Q: The target is a nuclear transport factor 2 family protein from an unclassified Actinomadura, and the binder is an antibody Fv.

Target: MTSPVLTDQNRLLVLEAVSRFGASDIAGFTELLGEDFVSHNPRVAHDPATQSGRQAFADFLSGPGSAHLRDATVAAKHVLADDALVAVHTHVATPQGDLATVDLFRLDAGKIVEHWDVVQPVPEQVLHPHGMF

Starting design: VH: DVQLQESGPSLVKPSQTLSLTCSVTGDSITNEAWSWIRKFPGNRLEYMGYVKYSGVTNYNPSLKSRISITRDTSKNQYYLDLNSVTTEDTATYYCANGLYDYWGQGTLVTVSA VL: DIVLTQSPATLSVTPGNSVSLSCRASQSVLYFLHWYQQKSHESPRLLIKFVLQRESGIPSRFSGSGSGTDFTLSINSVETEDFGMYFCQQINSAHVTFGGGTKLEIK

Predicted starting complex, target first:
């Protein structure tokens, strides 16, 4: 099996995850995570002594502090993948304002096992004609 | 296994409101977005809109002035209202989930005098 | 809106031959392009998601290719149950859009 085949599989898994998230299917999104999934998002509360990382992330996404994300529209602008990582650059349009995000996912054994993100608000005024996407 | 079923009138007069119900079984509508799509004579499909659990909607801009999608989570149903219909609204109407991997059987609605 | 243009509108084929159906997007949808089959009196059936991934139960004679704006559904050795409508769909924008469809019919 060559690196391009694994890269395609990793990309497809994350495309599925992005679509489930965009449809507000949190339970379906969670099925794609490994049980010991770890997110480095600083807003995700997780005590490893009391619950799995998968459950902690599901609780975060289903919780009241994430309603704006569940109600958002999600449009991917760039997707980069290799045999271990997939990065997705996304426009997230929420009722409270738009976000530009990059989410990085690590894949292992057909599951998403690790996650990082950066989040930047899309301001009302951008100082150039190029926009943020 | 998720199943969706459309119900409502098969004939609506011009200028009236077309009202349809989608009944969902096998899963809760609280868990994702739920959509309406229609198929015109001539086989063209058109996305109409969706509703999410919180009641937030997204509508096709071409329908925005006439469409309303609502839900009742206690009945596990969501609804389509399309106002001021004309004969050009004659179509088969489908409900589907937010991933479009589950569809209802469709219901033909004819708009005529 | 992202407009999806499918061609040809109608494709006549003798069973056993292979065909390719085209879908062109007015702007990039990356890999967020799905293909559906709809037979007479049936609901649309998801065949392929994300350009490449066959749904469970879909025969291997169906395959997809492309990225960005140009996409193809290929059917190797068409069978009689394959006749019907085929639609592409993009799901990478503020709202979903569908192509105009290709009717696959017996020659």

How does the antibody sit?

A: All structures and binding effects here are computed predictions, not experimental findings. Numbering runs sequentially along each chain; antibody residues are marked VH or VL, and unmarked ones are the target's.

VL covers the helical face around L12, L15 and E16 and the strand from A75 to H78. VH meets the stretch from S19 to D25 and the region around D71.

Q: What does VH E32N do?

A: It is predicted to leave binding about the same. VH E32 in CDR-H1 lies against D25, two negative charges together. Asparagine removes that repulsion but only grazes D25. The starting design remains the running best.

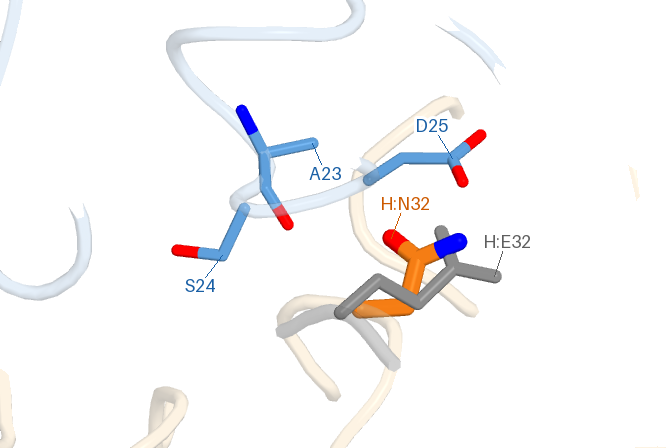
VH E32N beside A23, S24 and D25, with the old side chain gray, the new one orange and target residues blue. The close-ups each come from a single predicted structure, whose polar contacts are dashed; the text follows the consensus of the predictions, so the two can differ.

Q: And VH L99T with VL F50I?

A: The pair is predicted to destabilize the complex greatly. VH L99 in CDR-H3 rests on S19, R20 and A23, which the shorter, polar threonine hardly reaches. Isoleucine at VL 50 in CDR-L2 keeps L12, L15 and E16 but loses S19. Either loss could contribute.

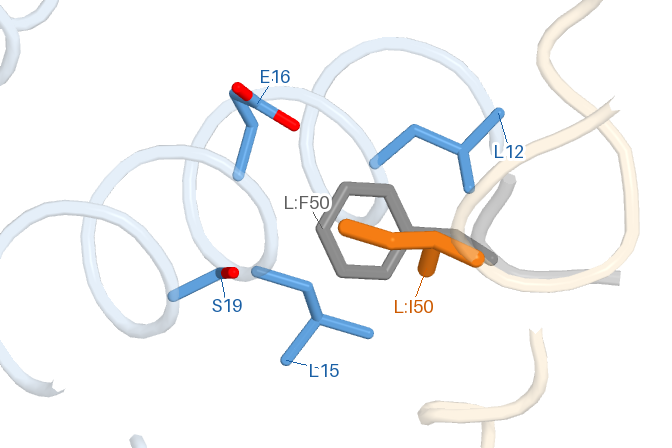
VL F50I with L12, L15, E16 and S19.

Q: What about VH A33D with VH L99W?

A: This mutant is far less likely to bind, by the model, and has no reliable pose. VH A33 in CDR-H1 forms a backbone hydrogen bond with A23, which VH L99 also touches. A charge and a bulky ring may not fit there.

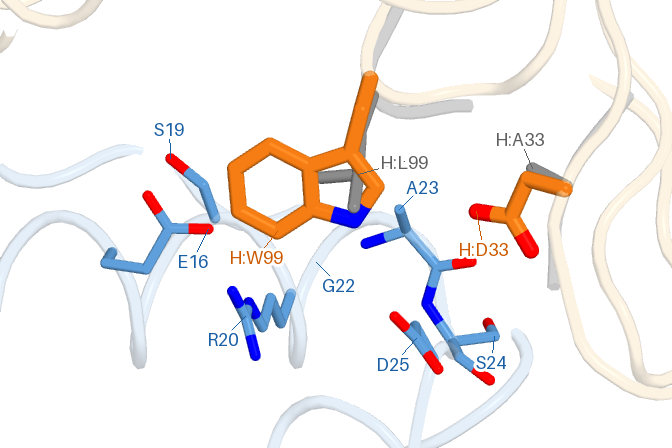
VH L99W and VH A33D laid onto the earlier pose, near S19, R20 and A23.

Q: How do VH N31T, VL F50V and VL I91H fare?

A: They are expected to reduce affinity sharply, and the antibody's placement becomes uncertain. VH N31 and VL I91 originally just brush the target. Valine could cover less of the helix than VL F50, but the cause is unresolved.

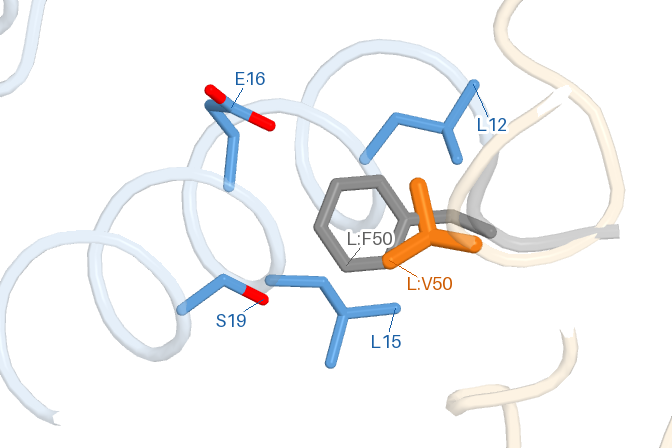
VL F50V with L12, L15, E16 and S19.

Q: And VL F32W, VL I91V and VL N92Q?

A: Binding is predicted to be badly impaired, again without a dependable pose. VL F32 in CDR-L1 sits against L15, V18 and A76, and VL N92 in CDR-L3 hydrogen-bonds to the A76 backbone. Larger side chains may disturb that fit.

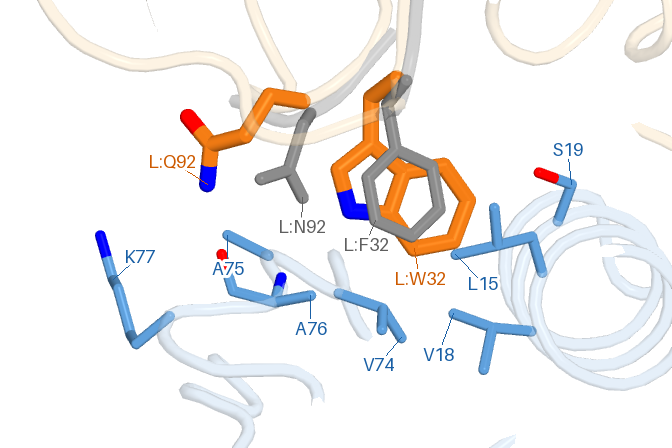
VL F32W and VL N92Q laid onto the earlier pose, near L15, V18 and A76.

Q: What happens with VH E32R?

A: It is predicted to stabilize the complex and becomes the running best. Arginine still lies against D25, now with the opposite charge. Since neutral asparagine makes no difference, attraction probably matters more than merely removing repulsion.

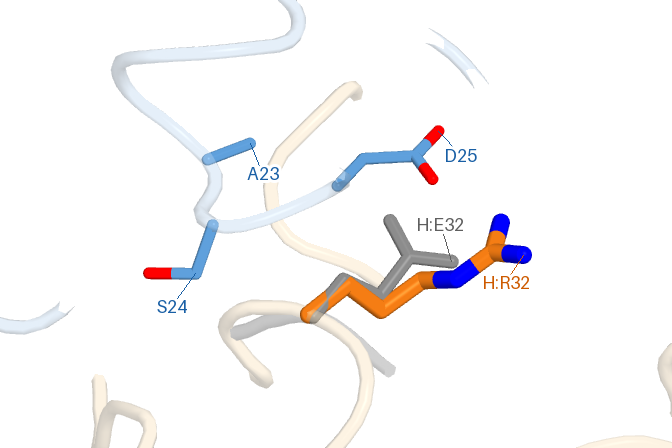
VH E32R with A23, S24 and D25.

Q: What about VH Y53G, VH V56F and VL E55M?

A: Together they are expected to enhance affinity, and all three enter the running best. In CDR-H2, valine at VH 56 touches only D71, whereas phenylalanine also spreads over A72, T73 and P95. Glycine gives up the contact of VH Y53 with R70, and VL 55 has no lasting contact either way. The broader packing is a plausible cause, though not isolated.

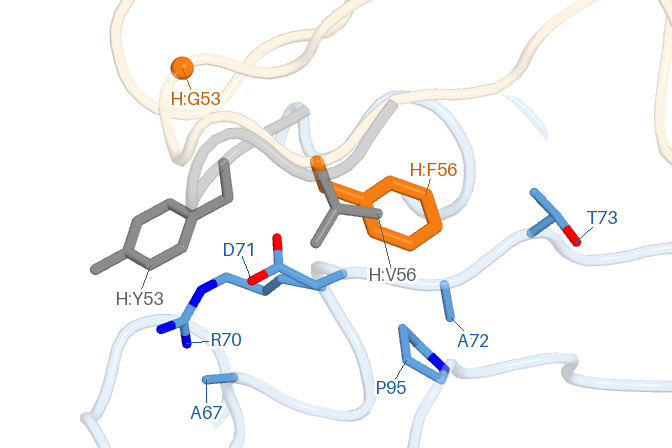
VH V56F and VH Y53G with R70, D71, A72, T73 and P95.

Q: And VH L99M, VL Y31T and VL S93D?

A: This mutant is less likely to bind, by the model. Methionine keeps S19 and R20 but loses A23, while threonine largely gives up the packing of VL Y31 on R11 and L15. VL 93 still only skims A75. Thinner coverage of the helix may be responsible.

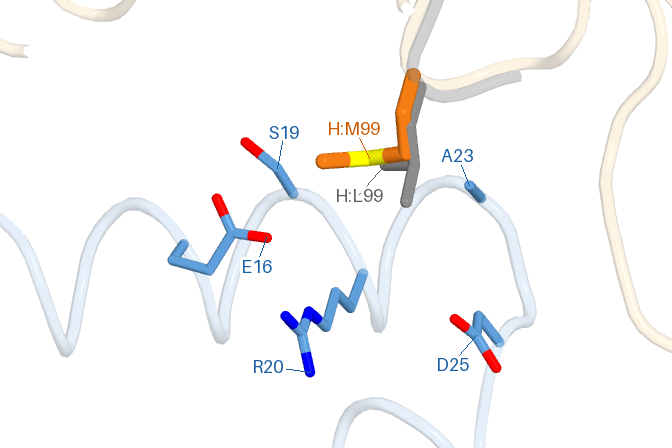
VH L99M with S19, R20 and A23.

Q: Does VL R54L change anything?

A: Expected affinity is essentially unchanged. Neither side chain at this CDR-L2 position holds a contact with the target, and the running best stays.

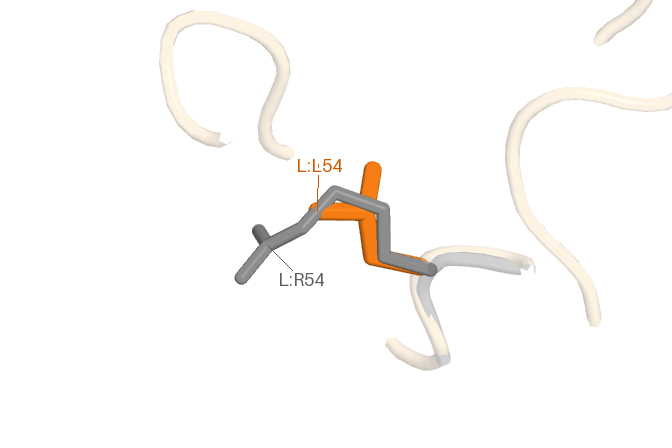
VL R54L, with no target residue close enough to draw.

Q: What about VH R32E with VL N92Y?

A: The model predicts severe destabilization and finds no trustworthy pose. Glutamate removes the salt bridge that VH R32 makes with D25 in the running best. The starting design holds a pose with that glutamate, so tyrosine crowding the A76 backbone may share the blame.

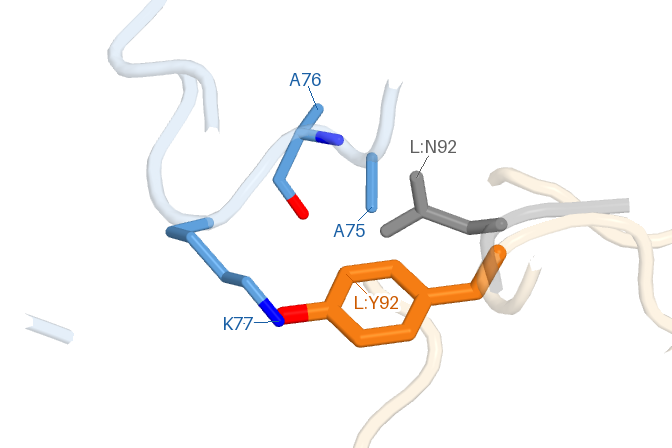
VL N92Y laid onto the earlier pose, near A75, A76 and K77.

Q: And VL L30Q with VL K49H?

A: They are predicted to impair binding heavily. Glutamine loses the close fit of VL L30 against A76, K77 and H78. Histidine turns the salt bridge between framework residue VL K49 and E16 into a hydrogen bond. VL N92 also loses its bond to A76, suggesting a wider loosening.

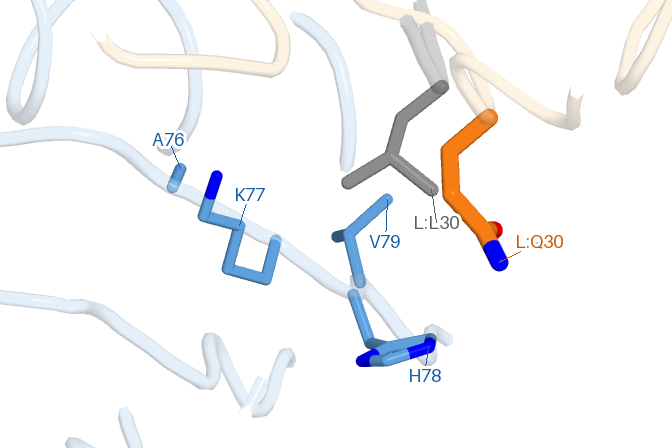
VL L30Q with A76, K77, H78 and V79.

Q: How do VH S54K, VH F56Y and VL Y31H fare?

A: The mutant is about as likely to bind, by the model, so the running best stands. Lysine drops the hydrogen bond from VH S54 to D71, tyrosine keeps D71, T73 and P95, and histidine keeps R11 but loses L15. Those losses seem tolerable in this combination.

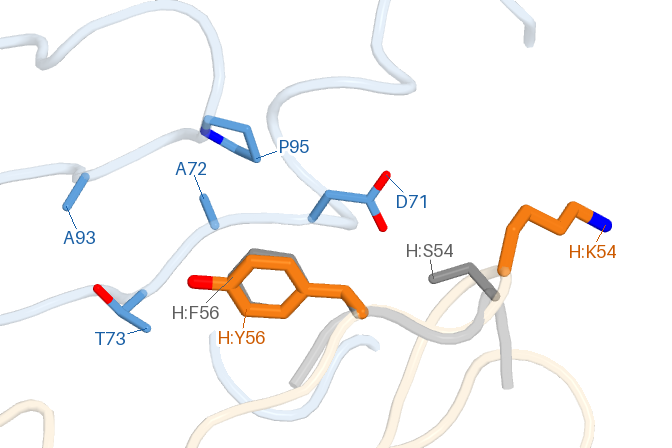
VH F56Y and VH S54K with D71, T73 and P95.

Q: And VH F56Q, VL Y31W and VL F32N?

A: A large drop in affinity is expected. Glutamine at VH 56 retains only D71, and asparagine at VL 32 scarcely meets L15 and A76. Tryptophan at VL 31 adds V79, apparently too little to offset losing two aromatic rings.

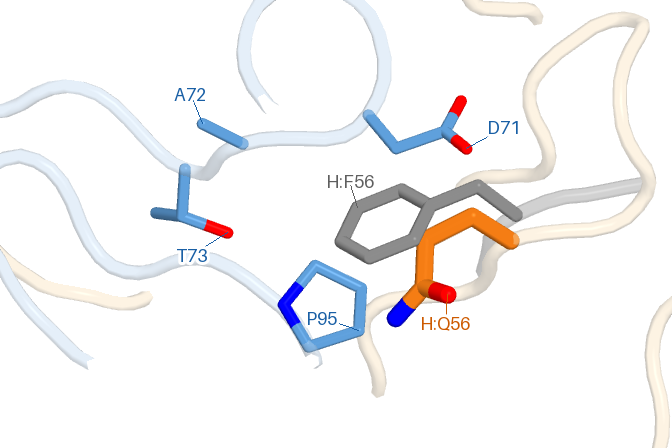
VH F56Q with D71, A72, T73 and P95.

Q: What about VL Q53L with VL I91T?

A: The pair is predicted to improve binding and joins the running best. Leucine in CDR-L2 keeps the contact with L12, offering it a nonpolar partner. Threonine gives up a marginal touch on S19, and neighboring VL N92 gains packing on A75. Either mutation could account for the gain.

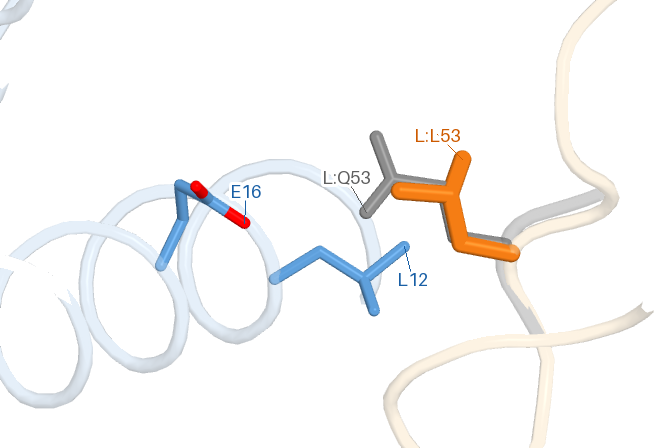
VL Q53L with L12 and E16.

Q: And VH Y50H?

A: Predicted stability hardly moves. Tyrosine only grazes A72 and T73, and histidine has no stable contact. VH F56 loses its packing on those two residues at little apparent cost. The mutation is not kept.

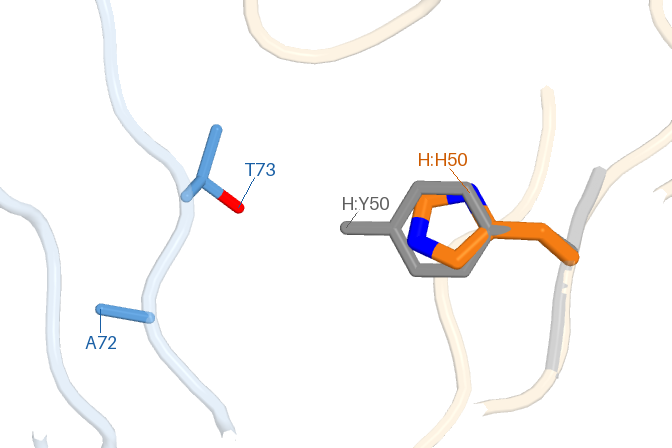
VH Y50H with A72 and T73.

Q: What does VH K52Q do?

A: It is predicted to destabilize the complex strongly. This CDR-H2 lysine hydrogen-bonds to S24 and to the backbones of G22, R70 and A72, tying two target segments together. Glutamine keeps only S24 and R70. A charged amine probably suits this cluster of oxygens better than a neutral amide.

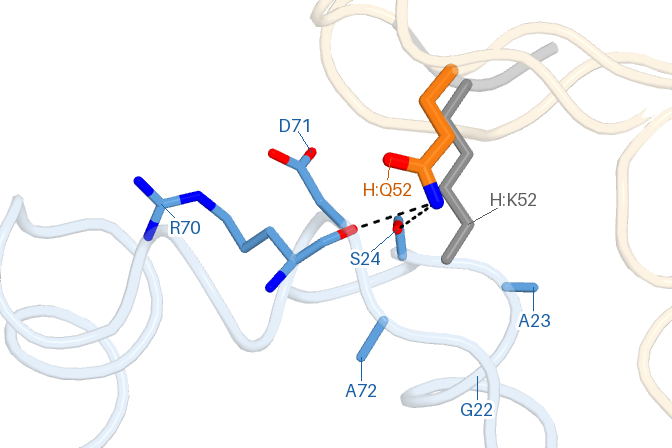
VH K52Q with G22, S24, R70 and A72.

Q: And VL F50L?

A: No real change in affinity is expected, and it is not adopted. Leucine covers L12, L15 and E16 just as phenylalanine does in the running best, so a ring seems unnecessary here.

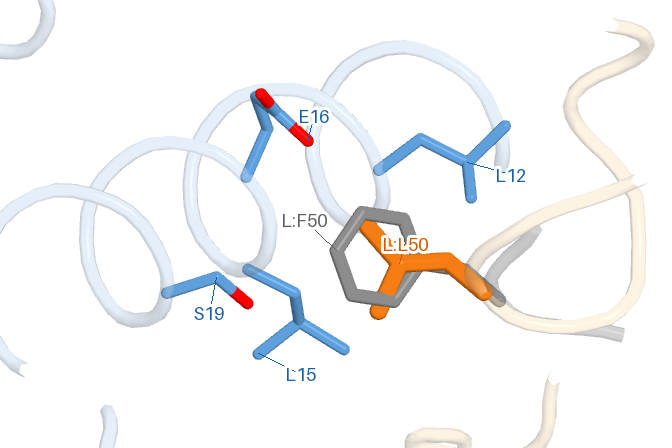
VL F50L with L12, L15, E16 and S19.

Q: Which design is best overall?

A: The one carrying VH E32R, VH Y53G, VH V56F, VL Q53L, VL E55M and VL I91T. It has a confidently modelled interface and is far more likely to bind than the start, by the model.

Final design: VH: DVQLQESGPSLVKPSQTLSLTCSVTGDSITNRAWSWIRKFPGNRLEYMGYVKGSGFTNYNPSLKSRISITRDTSKNQYYLDLNSVTTEDTATYYCANGLYDYWGQGTLVTVSA VL: DIVLTQSPATLSVTPGNSVSLSCRASQSVLYFLHWYQQKSHESPRLLIKFVLLRMSGIPSRFSGSGSGTDFTLSINSVETEDFGMYFCQQTNSAHVTFGGGTKLEIK

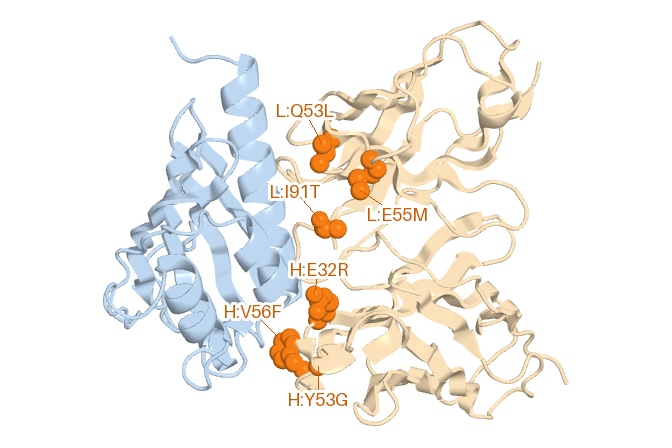
The final complex, with the target pale blue, the binder pale orange and side chains that differ from the start as orange spheres.

Q: What does this target want from a binder?

A: The clearest evidence, from single mutations, is that the predictions favor lysine at VH 52 for the oxygens around G22, S24, R70 and A72, and arginine at VH 32 facing D25. Phenylalanine and leucine serve equally at VL 50.

Combined mutations suggest an aromatic ring at VH 56 near D71 and P95, and nonpolar packing from VH L99, VL L30, VL F32 and VL L53. They also favor keeping VH A33 small, VL K49 paired with E16, and VL N92 bonded to the A76 backbone.

The predictions argue against an acid beside D25, polar replacements at VH 99, VL 30 or VL 32, and extra bulk against A23 or A76.